# Predicted effects of side-chain swaps in a minibinder against a DinB-like domain

The target is a DinB-like domain-containing protein.

Target sequence: MILTSIGSYPDAMDQQARSLHGPWRLNPQSWSVTEYVCHVSDSLRTWAERMIGVVVTGTTDVDSFSPDELATARRYGASTLTGALWGLRKASQEWVEAFSSVRDPHSILIHRVRGPQSILEIARGNEHDALHHLWDLSRIQETCVTTD

Starting binder sequence: MMEKMEINGVTVYIWEHDGLYYLDLEYVYDGKFYEQMVDTDEDDLEKAKKLAKEAVEAFLKYIDKNPEKFSSSGELMTLKELKKEAEK

Predicted complex (target, then binder):
């Protein structure tokens, strides 16, 4: 169930991150643990605001942005893991409240790149993104935690 | 559930969520890591696997035309959206 999955996601991410260090990354070109947490936080917060825009104003057109450019502009790499996890809890709360306020999950948002998507389709994508990045942390753990 | 395959040097992970299948494409080229998540909108694993080759071809074409737009997060796209971006 999407609401339960996203609502409990900060606990799952916190649990996964307990054995990790924020700067660890799978390879030099991929995001670190902290950067992944920041990314999911910003993704959830952004989509929550877009959903609220439909509820409050009827606005259905949403802009696109590059996740890598946002990560750089907001300096994810300079964040602490503890701070990022706290922010994720807030973003998750905002997302759950926003999705719960939508009366018709078949309402359409029109993304400048993706085109039209229902709020239900968007929510499924948000859940997939979050779960994918929980899996990314597990790969970092498998690579970085083990010492012989 | 997640399955893994390799197509043209791209690692493809297939996983299921809420009865729909997604592809997660990963590719390393010239010391850079490229990632793309694809919503297949398929509820059948074998149909989603058949789309994997098509998704990889579009992904590689996108990278070839836009090497500076790589992303370690891979914003989720439908296959149609990925093909559209690859044509730019």
């Amino acid at each position: 169930m999407i609401l339960t999955s996203i609502g409990s996601y900060p606990d799952a991410m916190d649990q996964q991150a307990r054995s990790l260090h924020g700067p660890w990354r799978l390879n030099p070109q991929s995001w670190s643990v902290t950067e992944y947490v920041c990314h999911v936080s910003d993704s959830l917060r952004t989509w929550a605001e877009r959903m609220i825009g439909v509820v409050v104003t009827g606005t259905t057109d949403v802009d696109s942005f590059s996740p890598d450019e946002l990560a750089t502009a907001r300096r994810y790499g300079a964040s602490t893991l503890t701070g990022a996890l706290w922010g994720l809890r807030k973003a998750s709360q905002e997302w759950v409240e926003a999705f719960s306020s939508v009366r018709d999950p078949h309402s359409i948002l029109i993304h400048r790149v993706r085109g039209p998507q229902s709020i239900l389709e968007i929510a499924r994508g948000n859940e997939h993104d979050a779960l994918h990045h929980l899996w990314d942390l597990s790969r970092i753990q498998e690579t970085c935690v083990t010492t012989d | 559930m997640m399955e893994k395959m390799e197509i043209n040097g791209v690692t493809v992970y297939i996983w299921e969520h809420d009865g729909l299948y997604y592809l997660d494409l990963e590719y390393v080229y010239d010391g850079k890591f490229y990632e793309q998540m694809v919503d297949t909108d398929e509820d059948d694993l074998e149909k989603a696997k058949k789309l994997a080759k098509e998704a990889v071809e579009a992904f590689l074409k996108y990278i070839d035309k836009n090497p500076e737009k790589f992303s370690s997060s891979g914003e989720l796209m439908t296959l149609k959206e990925l093909k559209k971006e690859a044509e730019k």

All structures, and all verdicts on whether a swap strengthens, weakens or maintains binding, are computed rather than measured.

## Design 1

The starting binder, the first reference, receives p.Trp15Leu, p.Asp24Asn and p.Glu75Phe. Its Trp15 rests against target His128, Asp24 hydrogen-bonds to target His128 and His132, and Glu75 forms a salt bridge with target Arg114. Predicted affinity decreases. No reliable complex emerges, and the loss of the ring or of either charge could be responsible.

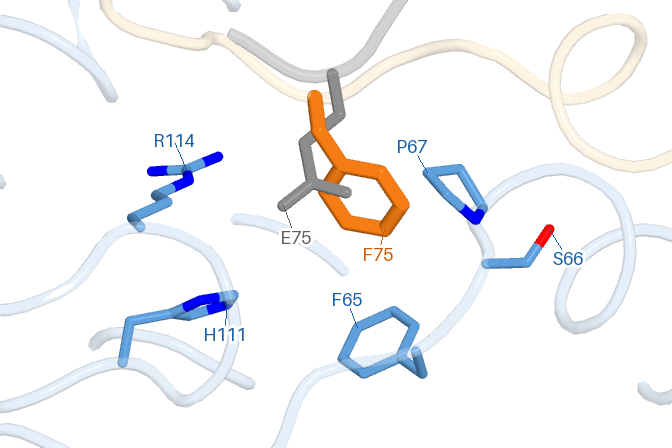
The p.Glu75Phe swap is overlaid on the reference pose near target Pro67 and Arg114, with the old side chain gray, the new one orange and target residues blue. Dashes in these pictures mark polar contacts in a single prediction; some don't hold up in repeat predictions, and the text doesn't count them.

## Design 2

The single swap p.Trp15Ser removes the second-strand indole that touches target His128. Predicted binding is weaker. The binder cannot be placed with confidence, suggesting that a small hydroxyl side chain cannot replace tryptophan's broad packing surface.

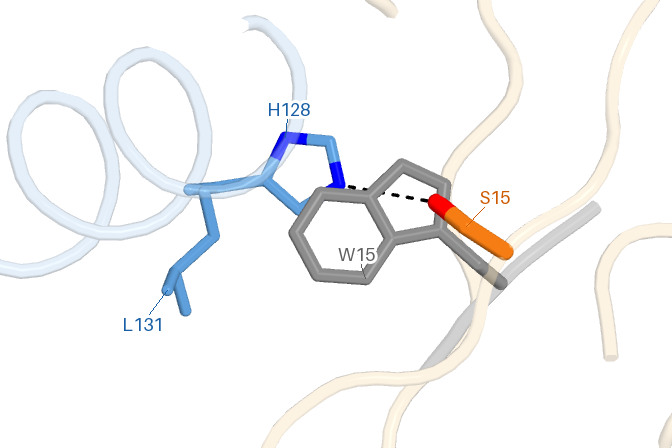
The p.Trp15Ser swap is shown beside target His128 and Leu131.

## Design 3

This design combines p.Trp15Glu, p.Glu35Ile and p.Glu75Ser. In the reference, Trp15 meets target His128, Glu35 hydrogen-bonds to target His132 near the like-charged Asp136, and Glu75 pairs with target Arg114. The combination is predicted to be deleterious. Its pose is uncertain, but losing the indole probably outweighs any relief of charge repulsion.

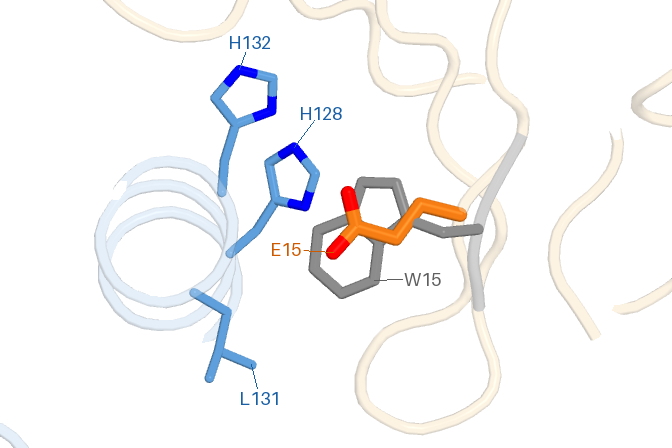
The p.Trp15Glu swap is overlaid on the reference pose by target His128, Leu131 and His132.

## Design 4

The swaps p.Trp15His and p.Tyr22His change aromatic residues on adjacent strands, both touching target His128. Predicted affinity is lower, and the starting binder remains the reference. No dependable pose results; the smaller, polar imidazoles may cover this target helix poorly.

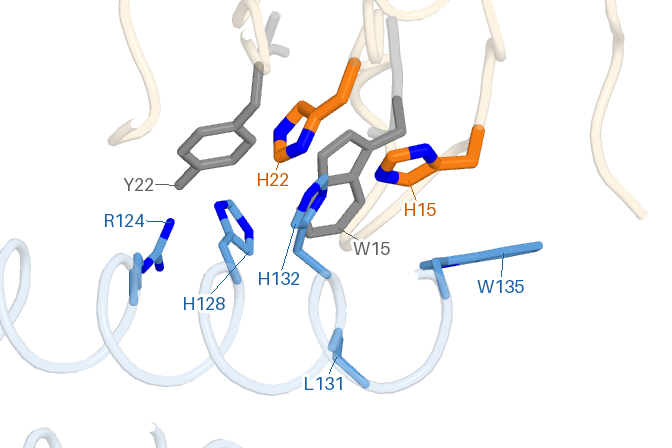
The p.Trp15His and p.Tyr22His swaps appear with target Arg124, His128 and His132.

## Design 5

Loop swaps p.Ser73Gly and p.Gly74Thr accompany p.Glu81Asn in the second helix. Binder Ser73 touches target Trp31, Gly74 has no stable partner, and Glu81 lies against target Arg114. Predicted affinity increases, and this design becomes the reference. Gly73 makes no lasting contact, Thr74 reaches target His39, and Asn81 grazes target Arg114 and Pro116. New packing or altered loop geometry may help, although no swap is isolated.

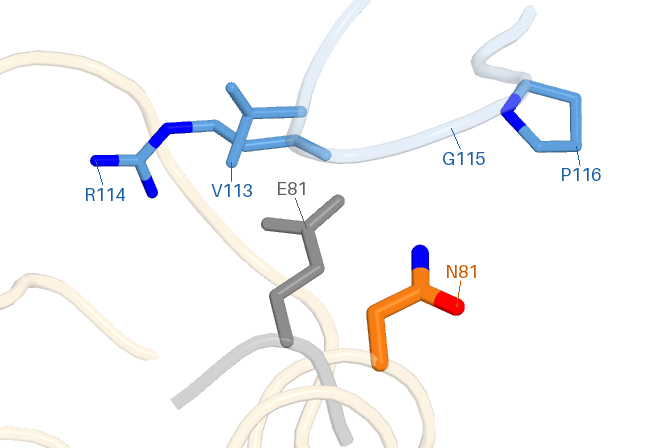
The p.Glu81Asn swap is shown beside target Val113 through Pro116.

## Design 6

The binder's sheet receives p.Tyr13Asp, p.Tyr22Ala and p.Asp24Met. Tyr13 contacts target Trp135 and hydrogen-bonds to target Arg139, Tyr22 touches target His128, and Asp24 bonds to target His128 and His132. Predicted binding is far weaker. No credible pose remains, plausibly because aromatic packing and hydrogen bonds are removed together.

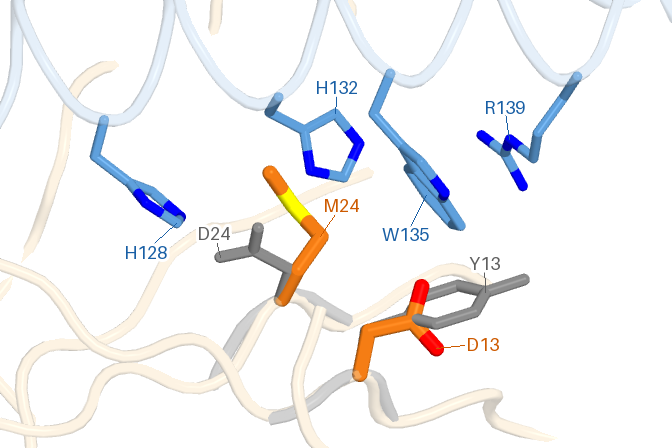
The p.Asp24Met and p.Tyr13Asp swaps are overlaid on the reference pose near target His128, His132, Trp135 and Arg139.

## Design 7

The swaps p.Leu20Met and p.Gln36Lys alter strand residues lacking persistent target contacts in the reference. The pair is predicted to be neutral and is not retained. Binder Met20 meets target Arg124 and Asn81 bonds to the target Val113 backbone, while Phe33 loses its packing against target Gln29. These small changes may cancel.

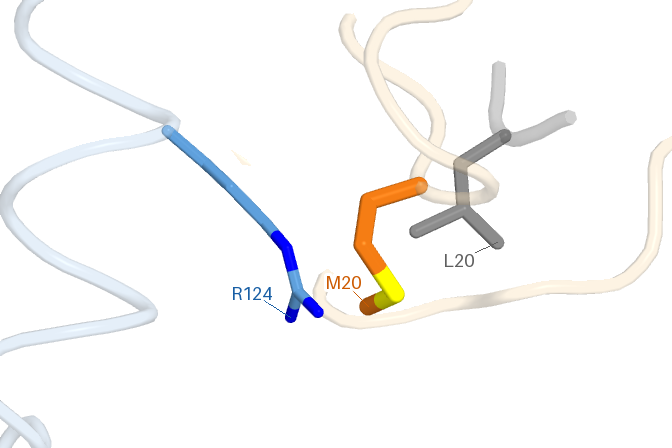
The p.Leu20Met swap appears next to target Arg124.

## Design 8

Here p.Gln36Lys is paired with p.Tyr62Thr. Binder Gln36 has no regular target partner, and Tyr62, in the first helix, only brushes target Val113. Predicted affinity decreases. Neither new residue engages the target, and binder His17 trades its hydrogen bond to target His128 for one to Glu127. Tyr62 may support the binder's fold, although a cost of Lys36, masked in design 7, cannot be excluded.

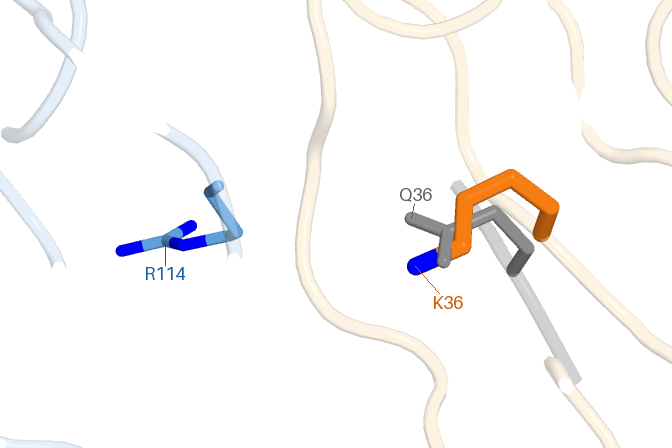
The p.Gln36Lys swap is shown with target Arg114.

## Design 9

This design carries p.Trp15Phe and p.Asp24Glu. Binder Trp15 now spans target His128, Leu131, His132 and Trp135, while Asp24 hydrogen-bonds to both histidines. Predicted affinity is much lower. The complex cannot be modelled reliably even though aromaticity and charge are preserved, which suggests that size and reach matter at one or both positions.

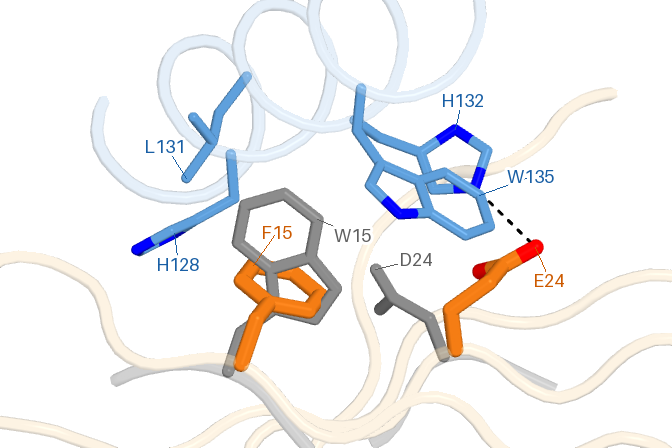
The p.Trp15Phe and p.Asp24Glu swaps appear with target His128, Leu131, His132 and Trp135.

## Design 10

The swaps p.His17Thr and p.Leu20Ile flank the turn between the second and third strands. Binder His17 hydrogen-bonds to target His128 and touches target Leu131; Leu20 has no consistent contact. Predicted binding is far stronger, making this the new reference. Thr17 keeps the bond and lies against target Glu127, while binder Ile20, Asp18 and Tyr22 all engage target Arg124. Both new residues are β-branched and favor strands, so together they may steady this hairpin against the target helix.

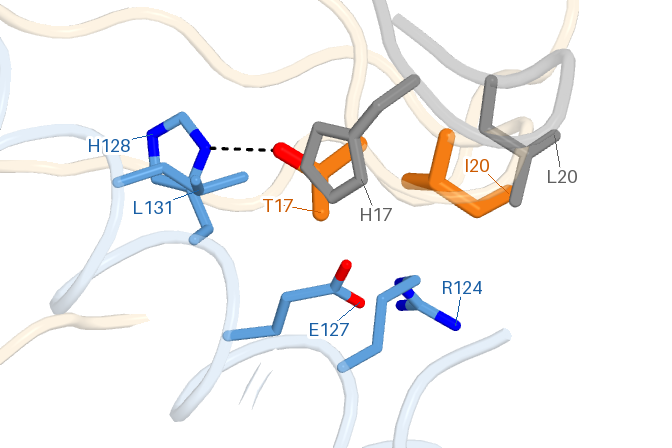
The p.His17Thr and p.Leu20Ile swaps are shown along target Arg124, Glu127, His128 and Leu131.

## Design 11

The next swaps are p.Thr17Gln, p.Ile20Leu and p.Ser72Asn. Binder Thr17 contacts target Glu127 and His128, Ile20 meets target Arg124, and Ser72 skims target Gln29 and Trp31. Together they are predicted to be deleterious. Gln17 and Asn72 add hydrogen bonds, but Leu20 scarcely reaches target Arg124, which also loses interactions with binder Asp18, Tyr22 and Asp39. Enclosing this arginine may matter more than extra polar contacts.

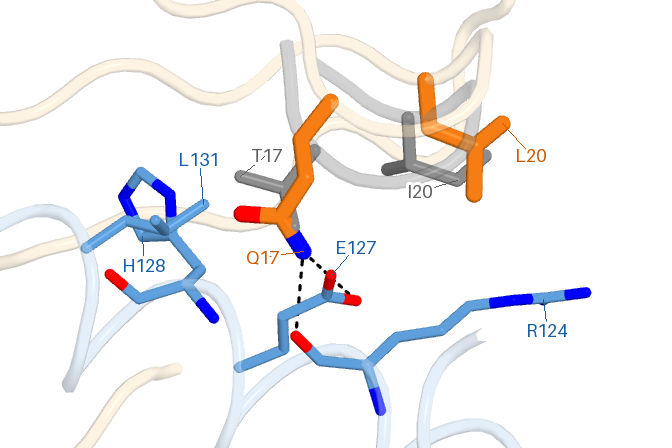
The p.Thr17Gln and p.Ile20Leu swaps appear beside target Arg124, Glu127, His128 and Leu131.

## Design 12

This design introduces p.Met37Arg, p.Ser72Thr and p.Gly73Ala. Binder Met37 sits against target Asp129 and His132, while Ser72 and Gly73 lightly touch the target around Trp31. Predicted affinity is lower. Arg37 forms a salt bridge with target Asp129, and Thr72 and Ala73 meet target Ser30 and Trp31, respectively. However, binder Asp24 loses target His128 and Trp15 loses target Leu131, so the additions may come at the expense of the central fit.

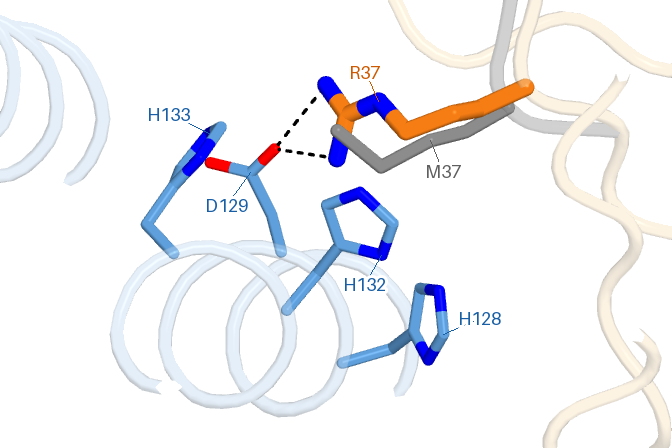
The p.Met37Arg swap is shown with target His128, Asp129, His132 and His133.

## Design 13

The lone swap p.Ser71Gly removes a loop hydroxyl that hydrogen-bonds to target Asp68. The design is predicted to bind more tightly and becomes the reference. Gly71 only grazes target Gln29, but the Phe33 backbone now bonds to that residue, and binder Asp18 gains contacts with target Ile2 and Arg124. That arginine loses its bonds to binder Tyr22 and Asp39. Glycine's flexibility may let the loop settle more favorably.

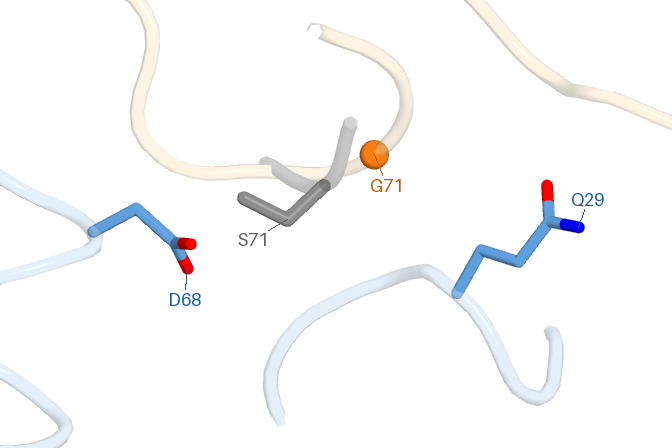
The p.Ser71Gly swap appears with target Gln29 and Asp68.

## Design 14

The same loop receives p.Ser72Lys and p.Thr78Ile. Binder Ser72 now nestles against target Ser30 and Trp31 and hydrogen-bonds to target Tyr36 and nearby backbone, whereas Thr78 just brushes target Gln117. Predicted affinity decreases sharply. The binder shifts, and neither new side chain holds a target contact. Lysine may be too long for the serine's niche, but either swap could cause the shift.

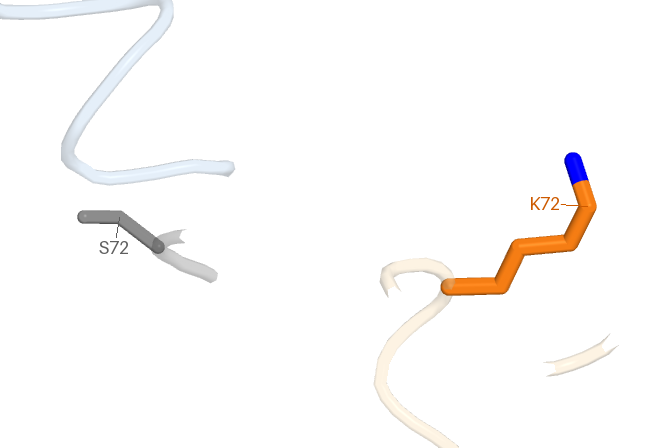
The p.Ser72Lys swap is shown with the reference binder overlaid on the new pose and no target residue close enough to draw.

## Design 15

The swaps p.Tyr21Trp and p.Phe33Leu lie in the sheet. Binder Tyr21 has no stable target contact, and Phe33 bonds through its backbone to target Gln29. Predicted binding is essentially unchanged, so the reference stands. Trp21 stays off the interface and Leu33 skims target Asn27, Gln29 and Ser30, suggesting that neither side chain contributes much.

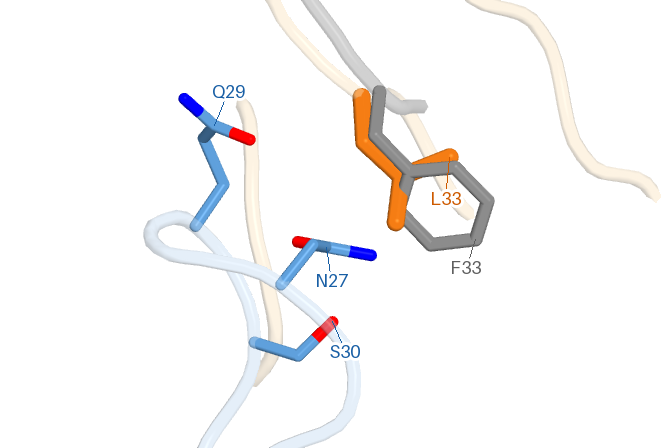
The p.Phe33Leu swap appears beside target Asn27, Gln29 and Ser30.

## Design 16

Now p.Thr78Ile is made alone, at the loop residue that lightly touches target Gln117. The design is predicted to bind far more weakly. Ile78 finds no partner, the pose shifts, and binder Asp18 and Gly31 lose the same contacts as in design 14. This swap could therefore account for that earlier result without Lys72. Threonine's faint contact does not explain the effect; its hydroxyl may instead cap the binder's second helix.

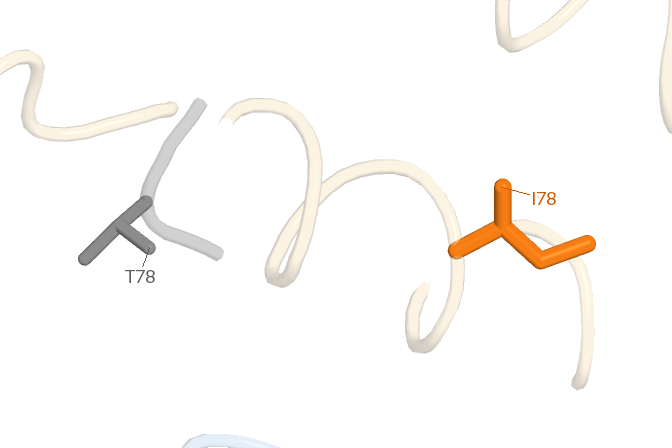
The p.Thr78Ile swap is shown with the reference binder overlaid on the new pose and no target residue within drawing range.

## Design 17

This design pairs p.Tyr22Asn with p.Gly73Tyr. Binder Tyr22 lies against target Arg124 and His128, and Gly73 grazes target Trp31, Pro67 and Asp68. Predicted binding is much weaker. Asn22 hydrogen-bonds to target His128 and Tyr73 meets target Trp31 and Pro67, but binder Asp18 loses target Ile2 and Arg124. Poorer coverage of the arginine or strain in the loop could be responsible.

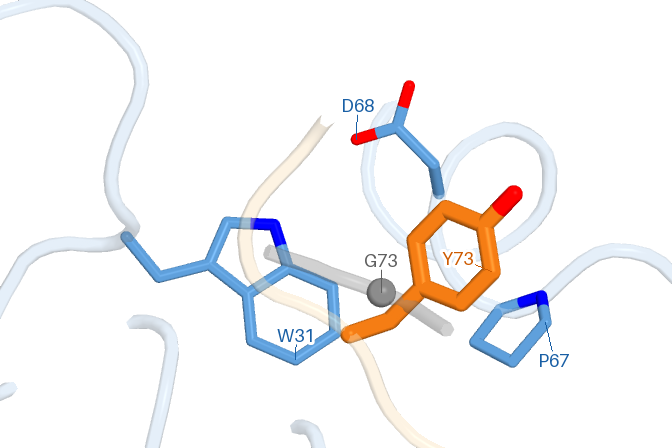
The p.Gly73Tyr swap appears with target Trp31, Pro67 and Asp68.

## Final design and target preferences

Design 13 is the best overall, with far higher predicted affinity than the starting binder and a confidently modelled interface. It carries p.His17Thr, p.Leu20Ile, p.Ser71Gly, p.Ser73Gly, p.Gly74Thr and p.Glu81Asn.

Final binder sequence: MMEKMEINGVTVYIWETDGIYYLDLEYVYDGKFYEQMVDTDEDDLEKAKKLAKEAVEAFLKYIDKNPEKFGSGTELMTLKNLKKEAEK

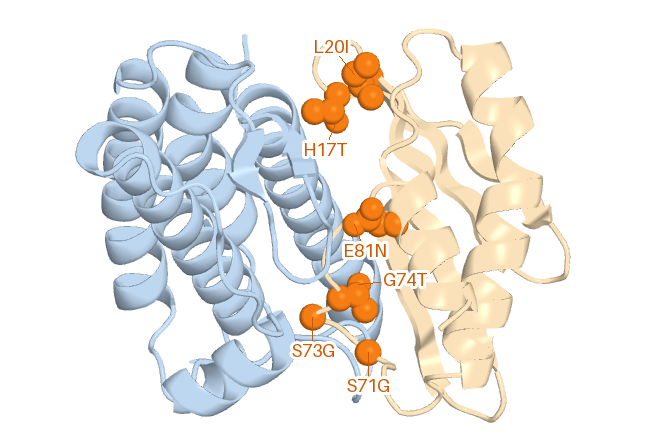
The final complex shows the target in pale blue and the binder in pale orange, with side chains that differ from the start as orange spheres.

The predictions favor a binder sheet that covers the target helix from Arg124 to Trp135. At its center, target His128 and His132 suit a large indole at binder position 15 and, apparently, a short carboxylate at 24, flanked by tyrosines at 13 and 22 and methionine at 37. Of these, only Trp15 is tested alone. The β-branched pair Thr17 and Ile20 is favored opposite target Glu127 and Arg124.

In the binder's long loop, the predictions favor glycine at 71 and threonine at 78, with Gly73, Thr74 and the nearby Asn81 supported as a group. They argue against shrinking Trp15, placing isoleucine at 78, or adding hydrogen bonds and salt bridges at the cost of the fit around target Arg124 and His128.